Mutating a nanobody against a Streptomyces DUF2283 protein

The target was a DUF2283 domain-containing protein from Streptomyces, possibly a single domain of it. Its site spanned strands and loops, mixing hydrophobic side chains with charged ones and exposed backbone.

Target sequence: MSPLRYELVFSDDTGTTEDVVVVERTPLTGSGGHPVYADPTGIIRAEISDRDEVRILATGAHQEVSRQVRARALPDPEPEDPSSAAA

Starting nanobody sequence: EVQLLESGGGEVQPGGSLRLSCAASGFTFSDYAMSWYRQAPGKQREWVSVIFPRGLKYYAESVKGRFTISRDNAKNTLYLQMSSLRAEDTAVYYCARSGRRESLDPPDSWGQGTLVTVKP

Structure prediction before any mutation:
């Protein structure tokens, strides 16, 4: 079962500077047959394999400086269910 | 109180350059992704560029290669260097606070905007 969320970790050439972007699973499947993940704004989209291999997808937004990217699965949040009937 | 104040707009000939600045206060600037948006007359506001706390940058296709976003965390200031300007770049440009740290969210705070006019 694919993780609900990942961290995408973008590293510079030195490996000392990292920006982290949380992405969530979408209902879409990429051309490689794996789920597509996106940030809430849709600017960053990635297909992520069951081995956490990431491919950044073309979205009409462009990263100026190429960075190395890796994906780290986040644990699915455990439901806190004080009352399901309140939904 | 979050305040974002843009400056640097003006009139320019096609092919010209401008540098926009956005002075930020009331929050820990270095923790946030910061964005530029623009709104041309009669059009919806559109995203232009974003810069993350550690310098990851993304650009809309329409400005790629012509605009450079940057930030100076020590001065709490966001910049947009615009070059090779075209008539279609005419718009009010807005500084916006996007997501904190690991979040890239729709903007929650906006400046009042600075007008850029590219004369035909």
């Amino acid at each position: 079962m694919s993780p609900l969320r990942y961290e995408l970790v973008f590293s510079d050439d030195t490996g000392t500077t990292e920006d982290v972007v949380v992405v969530e699973r979408t209902p879409l499947t990429g051309s490689g047959g794996h789920p597509v993940y996106a940030d809430p704004t849709g600017i960053i989209r990635a297909e992520i394999s069951d081995r956490d291999e990431v491919r950044i997808l073309a979205t009409g937004a462009h990263q100026e400086v190429s960075r190395q990217v890796r994906a780290r699965a986040l644990p699915d949040p455990e439901p806190e269910d004080p009352s399901s009937a309140a939904a | 109180e979050v305040q974002l104040l843009e400056s640097g707009g003006g009139e320019v000939q096609p092919g010209g350059s401008l540098r926009l600045s956005c002075a930020a206060s009331g929050f820990t600037f270095s923790d946030y992704a910061m964005s530029w948006y623009r709104q041309a007359p009669g059009k919806q506001r559109e995203w232009v560029s974003v810069i993350f706390p550690r310098g990851l940058k993304y650009y809309a296709e329409s400005v790629k290669g012509r605009f450079t976003i940057s930030r100076d965390n020590a001065k709490n200031t966001l910049y947009l260097q615009m070059s090779s300007l075209r008539a279609e770049d005419t718009a009010v440009y807005y500084c916006a606070r996007s997501g904190r740290r690991e979040s890239l969210d729709p903007p929650d705070s906006w400046g009042q905007g600075t007008l850029v006019t590219v004369k035909p």

All structures and outcomes were computed rather than measured, with each effect judged by comparing predicted interfaces. Each design was built on and compared with the best so far, called the reference, which was initially the starting nanobody. All mutations were in the binder, and numbering is sequential along each chain, not an antibody scheme.

1. The first design changed arginine 54 to serine and arginine 101 to serine. Arg54 in CDR2 lay against target Thr17, Glu18 and Asp19, while Arg101 in CDR3 only grazed target Val20. Predicted binding was sharply reduced, and no reliable pose emerged. Lost packing at 54 may have contributed, but neither mutation was tested alone.

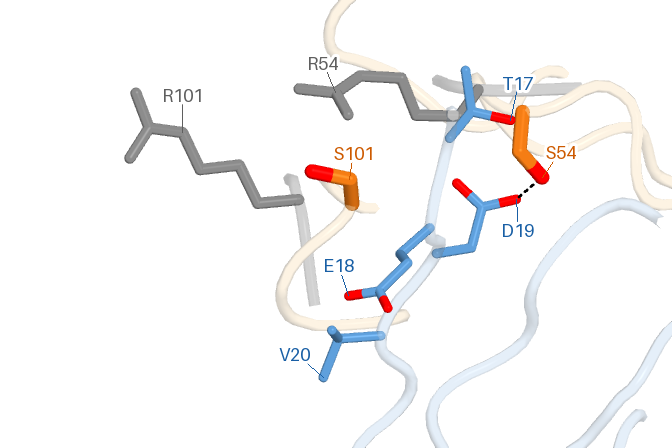
Arginines 54 and 101 to serine near target Thr17, Glu18, Asp19 and Val20, with old side chains gray, new ones orange and target residues blue. These views use one predicted model apiece and draw its polar contacts as dashes; a bond that most other predictions lack is treated as absent in the text.

2. Phenylalanine 52 to threonine and tyrosine 58 to valine replaced two CDR2 rings. Phe52 touched target Asp19, Val21 and Ile44, and Tyr58 covered target Ile43, Ile44, Ala61, His62 and Gln63. The design ranked lower. Thr52 traded its packing for a hydrogen bond to target Asp19, and Val58 no longer reached Gln63, suggesting that the smaller residues left this surface underfilled.

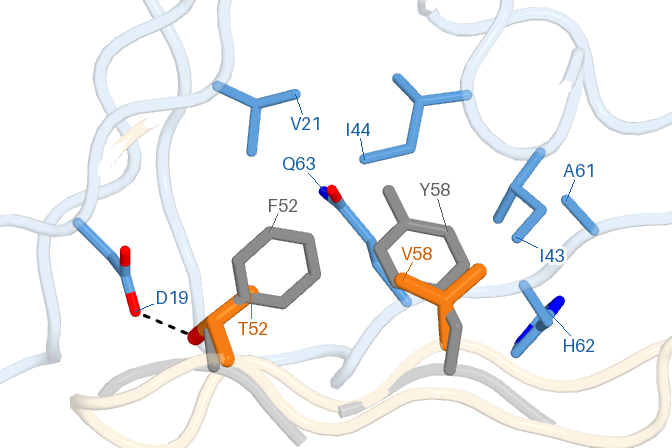
Phenylalanine 52 to threonine and tyrosine 58 to valine, with target Asp19, Val21, Ile43, Ile44 and Gln63.

3. The same rings, which both contacted target Ile44, were changed from phenylalanine 52 to lysine and tyrosine 58 to histidine. A large predicted loss followed. The binder could not be placed with confidence, perhaps because charged or polar groups suited the hydrophobic patch poorly.

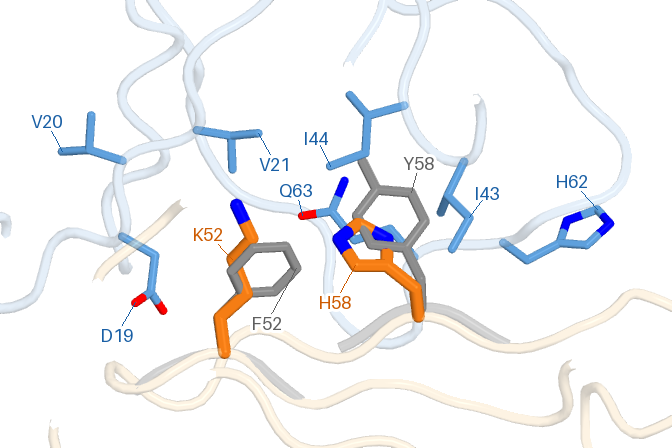
Phenylalanine 52 to lysine and tyrosine 58 to histidine, overlaid on the reference pose near target Val21, Ile43 and Ile44.

4. Tyrosine 58 to threonine, beside target Ile43 and Ile44, was paired with glutamate 102 to leucine. Glu102 in CDR3 touched target Val20, shared a backbone hydrogen bond with Val22 and sat near the like-charged Glu7. The predicted effect was negative. Both new residues made only glancing contact, and binder Lys57 lost its backbone bond to target Glu64. Any relief of charge repulsion was apparently outweighed.

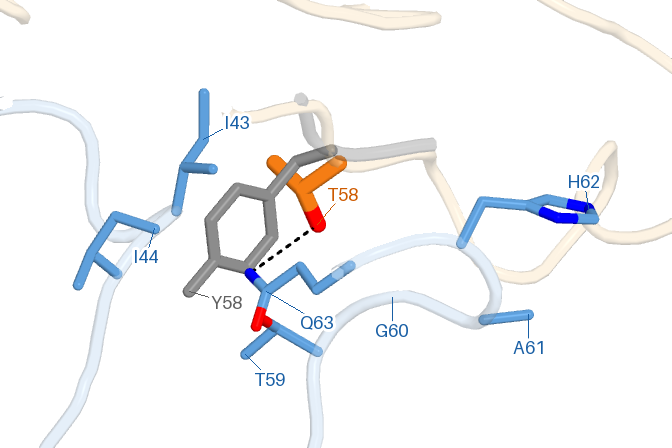
Tyrosine 58 to threonine, with target Ile43, Ile44 and Thr59 through Gln63.

5. Leucine 56 to asparagine altered a CDR2 side chain nestled among target Phe10, Asp19, Gln63 and Arg67. This design ranked far lower and had no dependable pose. Asparagine is close to leucine in size but polar, so the position probably needed hydrophobic contact.

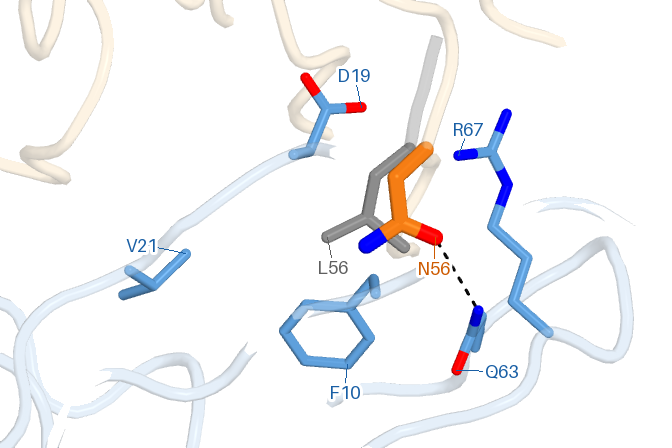
Leucine 56 to asparagine, with target Phe10, Asp19, Gln63 and Arg67.

6. Next came glycine 55 to alanine and leucine 104 to lysine. The Gly55 backbone hydrogen-bonded to target Asp19, and Leu104 in CDR3 rested on target Asp39, Ile43 and Ile44. Predicted binding was reduced. Ala55 kept its bond and added one to target Arg67, but Lys104 found no stable partner, and binder Glu102 lost its contacts with target Val20 and Val22. That hinted at the lysine, without isolating it.

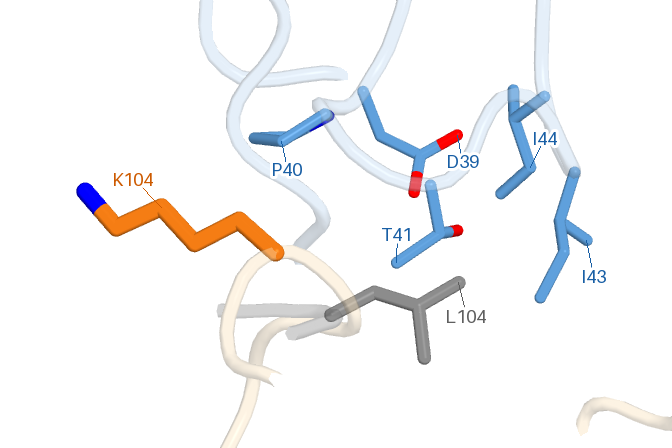
Leucine 104 to lysine, with target Asp39, Thr41, Ile43 and Ile44.

7. Arginine 54 to proline was combined with tyrosine 59 to phenylalanine. The Arg54 backbone bonded to target Asp19 and Arg67, while Tyr59 paired with the backbone of target His62 and touched Glu64. The predicted effect was strongly negative. No trustworthy pose remained; proline lacks an amide hydrogen and may have disrupted the loop's bonding, though Phe59 could have contributed.

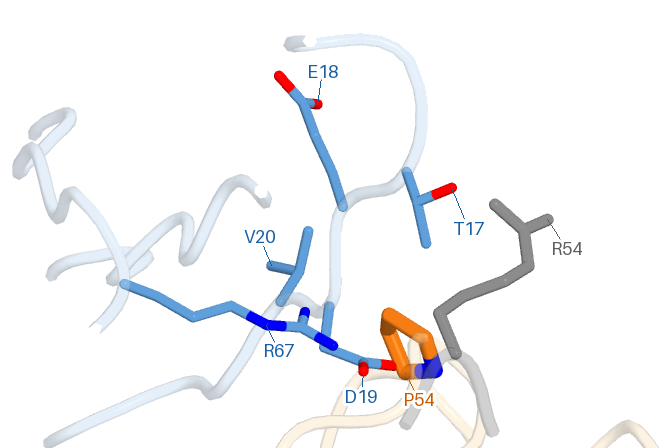
Arginine 54 to proline, overlaid on the reference pose near target Thr17, Glu18, Asp19 and Arg67.

8. Phenylalanine 52 to asparagine and glycine 55 to asparagine changed two neighbors of target Asp19, one packing against it and the other bonding through its backbone. The pair ranked far below the reference. Without a reliable pose, lost ring packing could not be separated from a possible change in loop shape.

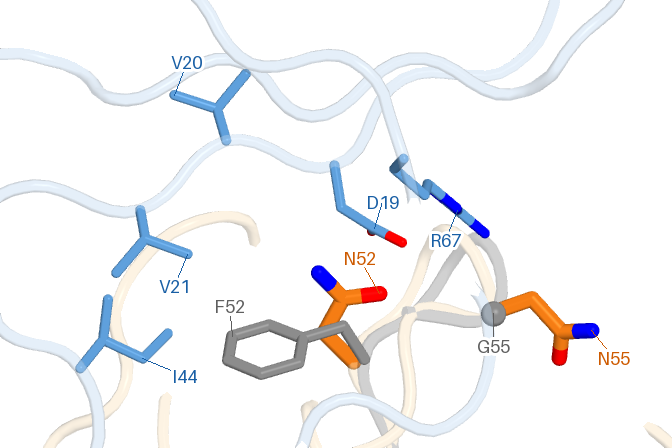
Phenylalanine 52 and glycine 55 to asparagine, overlaid on the reference pose near target Asp19, Val21, Ile44 and Arg67.

9. Phenylalanine 52 to asparagine was then made alone, removing the ring from target Asp19, Val21 and Ile44. Predicted binding was greatly reduced, and placement was again uncertain. This mutation was therefore enough for a loss like that of design 8, probably because a small amide could not cover the hydrophobic surface.

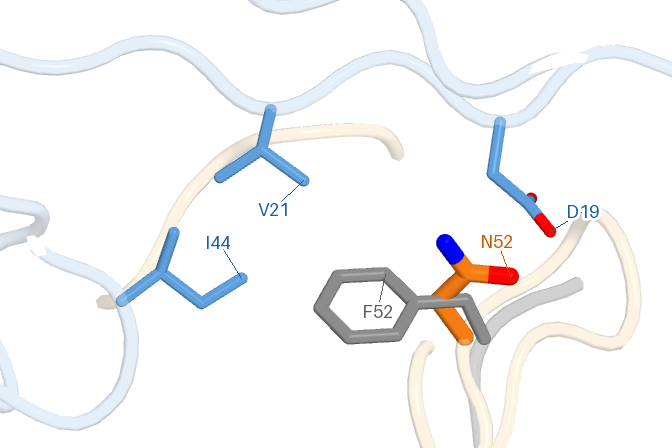
Phenylalanine 52 to asparagine, overlaid on the reference pose near target Asp19, Val21 and Ile44.

10. Phenylalanine 52 to lysine came with tyrosine 59 to asparagine. The first ring lay on target Val21 and Ile44, the second on target Glu64. The result was a large predicted loss, with no credible pose. It fitted a need for hydrophobic bulk at 52 but said little about 59.

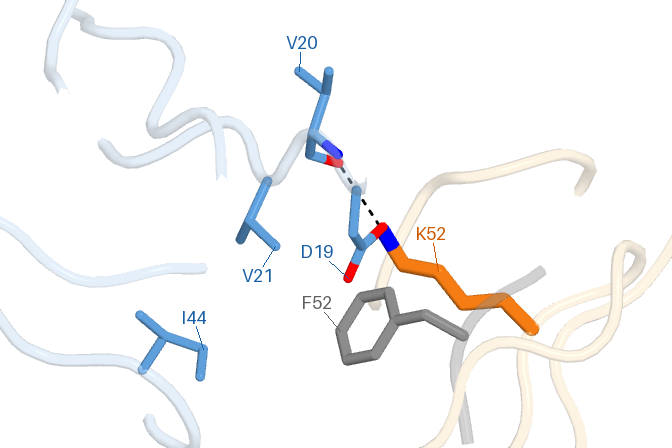
Phenylalanine 52 to lysine, with target Asp19, Val20, Val21 and Ile44.

11. Arginine 54 to leucine and leucine 104 to glycine changed residues lying along target Thr17 through Asp19 and against target Asp39, Ile43 and Ile44, respectively. The design ranked lower. Leu54 preserved the arginine's contacts, whereas Gly104 hardly reached the target and binder Glu102 lost its bond to target Val22. The missing side chain at 104 seemed the likelier cause.

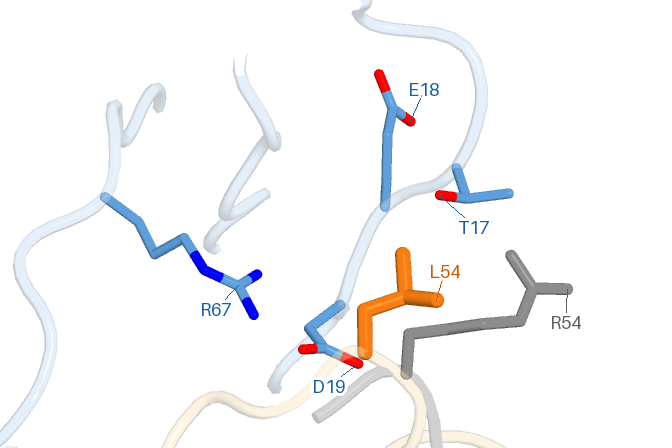
Arginine 54 to leucine, with target Thr17, Glu18, Asp19 and Arg67.

12. Proline 53 to lysine was paired with glutamate 102 to tryptophan. Pro53 brushed target Asp19, and Glu102 contacted target Val20 and Val22 near Glu7. Predicted binding improved, making this the reference. The Lys53 backbone bonded to target Asp19, while Trp102 only skimmed Val20 and lost the Val22 bond. The new bond or the removal of charge repulsion could have been responsible.

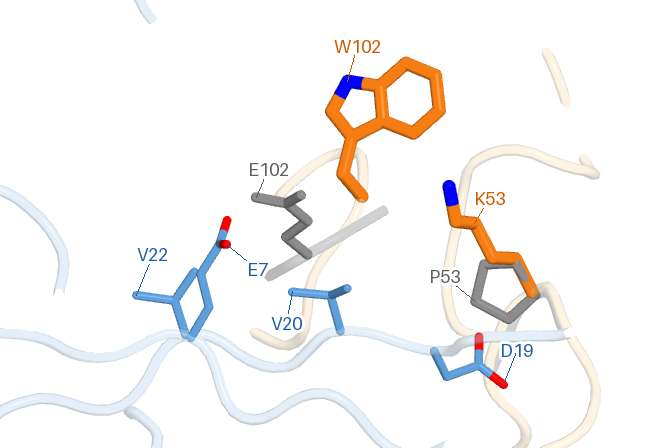
Proline 53 to lysine and glutamate 102 to tryptophan, with target Glu7, Asp19, Val20 and Val22.

13. Leucine 56 to tyrosine and tryptophan 102 to methionine followed. Leu56 sat among target Phe10, Asp19, Gln63 and Arg67, while Trp102 lightly touched target Val20. The predicted loss was large, and the pose was unresolved. Tyrosine may have been too bulky at 56, although the methionine's share was unknown.

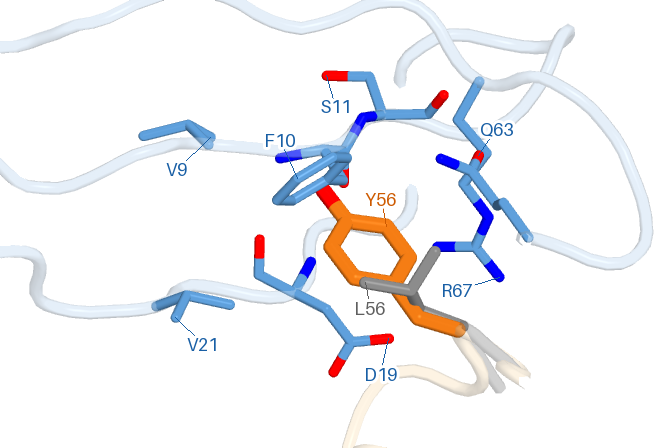
Leucine 56 to tyrosine, overlaid on the reference pose near target Phe10, Asp19, Gln63 and Arg67.

14. Leucine 56 to phenylalanine, in the same niche by target Phe10, accompanied aspartate 105 to phenylalanine in CDR3, where Asp105 grazed target Pro40 and Thr41. Predicted binding was reduced. Phe105 packed against target Pro40, but Phe56 lost contact with Gln63. Hydrogen bonds from binder Lys53 to target Asp19 and binder Tyr58 to target Gln63 also disappeared, suggesting that a ring at 56 disturbed its neighbors.

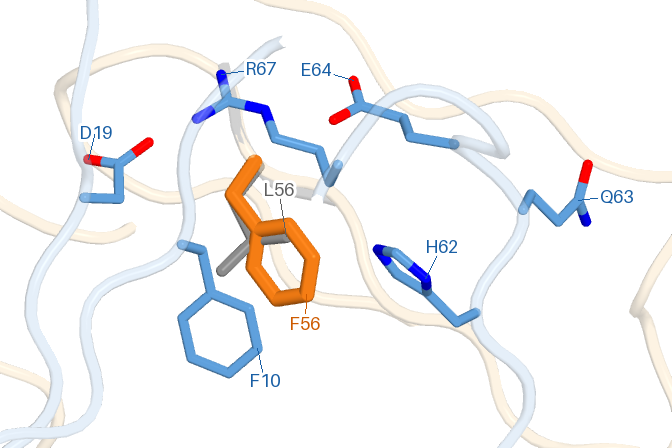
Leucine 56 to phenylalanine, with target Phe10, Asp19, Gln63 and Arg67.

15. Tryptophan 102 to glycine removed a large side chain that had only marginal contact with target Val20. The predicted effect was positive, and this became the reference. Gly102 touched just as little, but binder Leu104 regained contact with target Asp39. Less bulk or more flexibility may have let CDR3 settle.

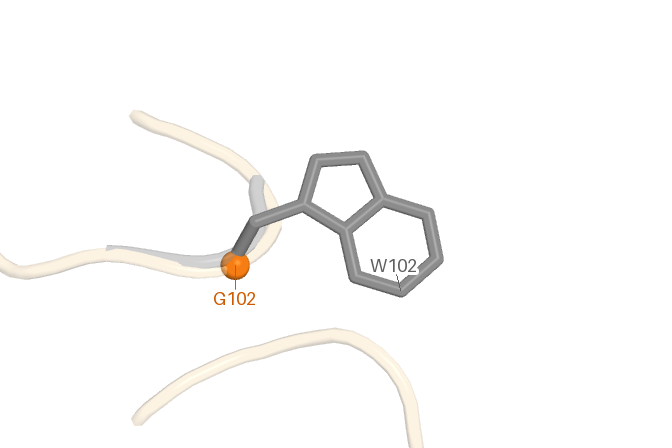
Tryptophan 102 to glycine, with no target residue close enough to be drawn.

16. Lysine 53 to proline restored the starting residue, alongside aspartate 105 to phenylalanine. The Lys53 backbone bonded to target Asp19, and Asp105 brushed target Pro40 and Thr41. The design ranked higher, and both mutations were carried forward. Neither new residue made much contact, so local packing did not explain the gain. Binder Gly102 formed a backbone bond to target Val22 as binder Ser103 lost its bond there, suggesting a shift in CDR3.

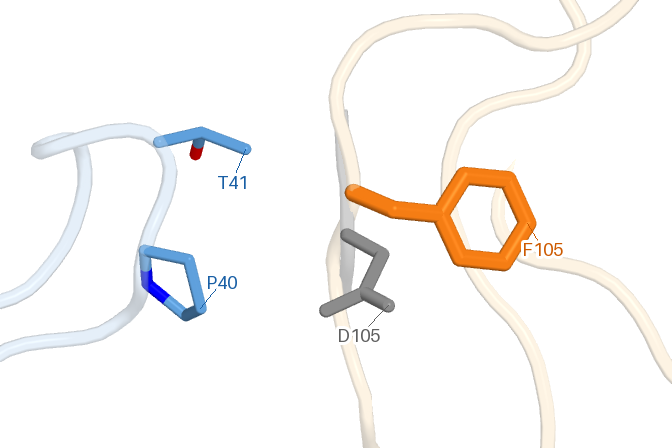
Aspartate 105 to phenylalanine, with target Pro40 and Thr41.

17. Leucine 104 to arginine replaced the side chain resting on target Asp39 and Ile43. Predicted binding fell steeply. Arg104 instead formed a salt bridge with target Glu24, and binder Gly102 lost its bond to target Val22. The long, charged residue probably drew the loop out of position.

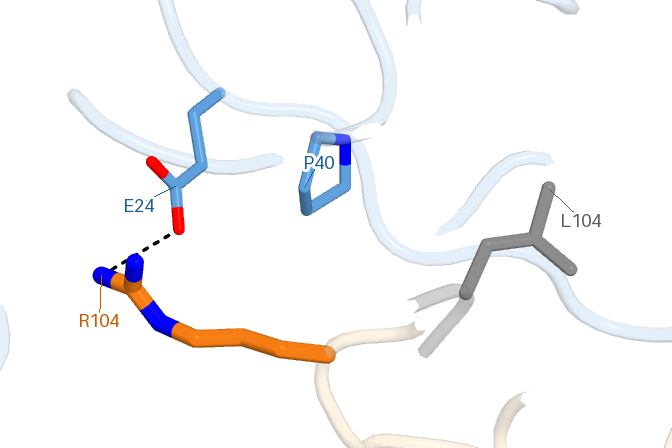
Leucine 104 to arginine, with the old binder overlaid on the new pose near target Glu24 and Pro40.

18. Glycine 102 to histidine was combined with leucine 104 to histidine. Gly102 bonded to the backbone of target Val22, and Leu104 touched target Asp39 and Ile43. Predicted binding was essentially unchanged, so the reference stayed. His102 kept the backbone bond, touched target Val20 and hydrogen-bonded to Glu7; His104 bonded to target Asp39 and lay against Thr41 and Ile43. These contacts may have offset the cost of burying polar rings.

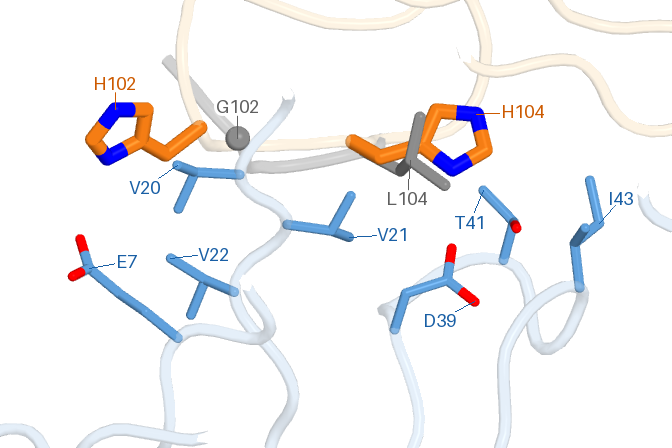
Glycine 102 and leucine 104 to histidine, with target Glu7, Val20, Val22, Asp39, Thr41 and Ile43.

Design 16 was the best overall, ranking far above the start with a confidently predicted interface. Its net mutations were glutamate 102 to glycine and aspartate 105 to phenylalanine.

Final sequence: EVQLLESGGGEVQPGGSLRLSCAASGFTFSDYAMSWYRQAPGKQREWVSVIFPRGLKYYAESVKGRFTISRDNAKNTLYLQMSSLRAEDTAVYYCARSGRRGSLFPPDSWGQGTLVTVKP

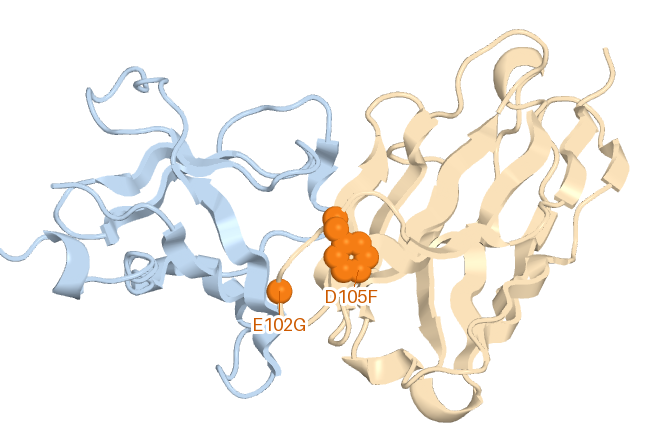
The final complex, with the target pale blue, the binder pale orange and side chains that differ from the start as orange spheres.

The predictions favored an interface carried mainly by CDR2, with an aromatic ring at 52 against target Val21, leucine at 56 beside target Phe10 and probably tyrosine at 58 over target Ile43 and Ile44, though 58 was never changed alone. Backbone hydrogen bonds tied binder residues 54 through 56 to target Asp19, and binder Lys57, Tyr59 and Glu61 to target Glu64, His62 and Gly60. Framework Trp47, which was never varied, added packing against target Ile43 and Ala61.

In CDR3, they favored an uncharged residue at 102 able to pair with the backbone of target Val22, and a side chain at 104 that covered target Ile43. Glycine with leucine served, and two histidines did about as well. They argued against polar residues at 52, asparagine or larger rings at 56, tryptophan in place of glycine at 102, and arginine at 104. On the weaker evidence of paired mutations, they also disfavored serine or proline at 54, lysine or glycine at 104, and an acidic residue facing target Glu7.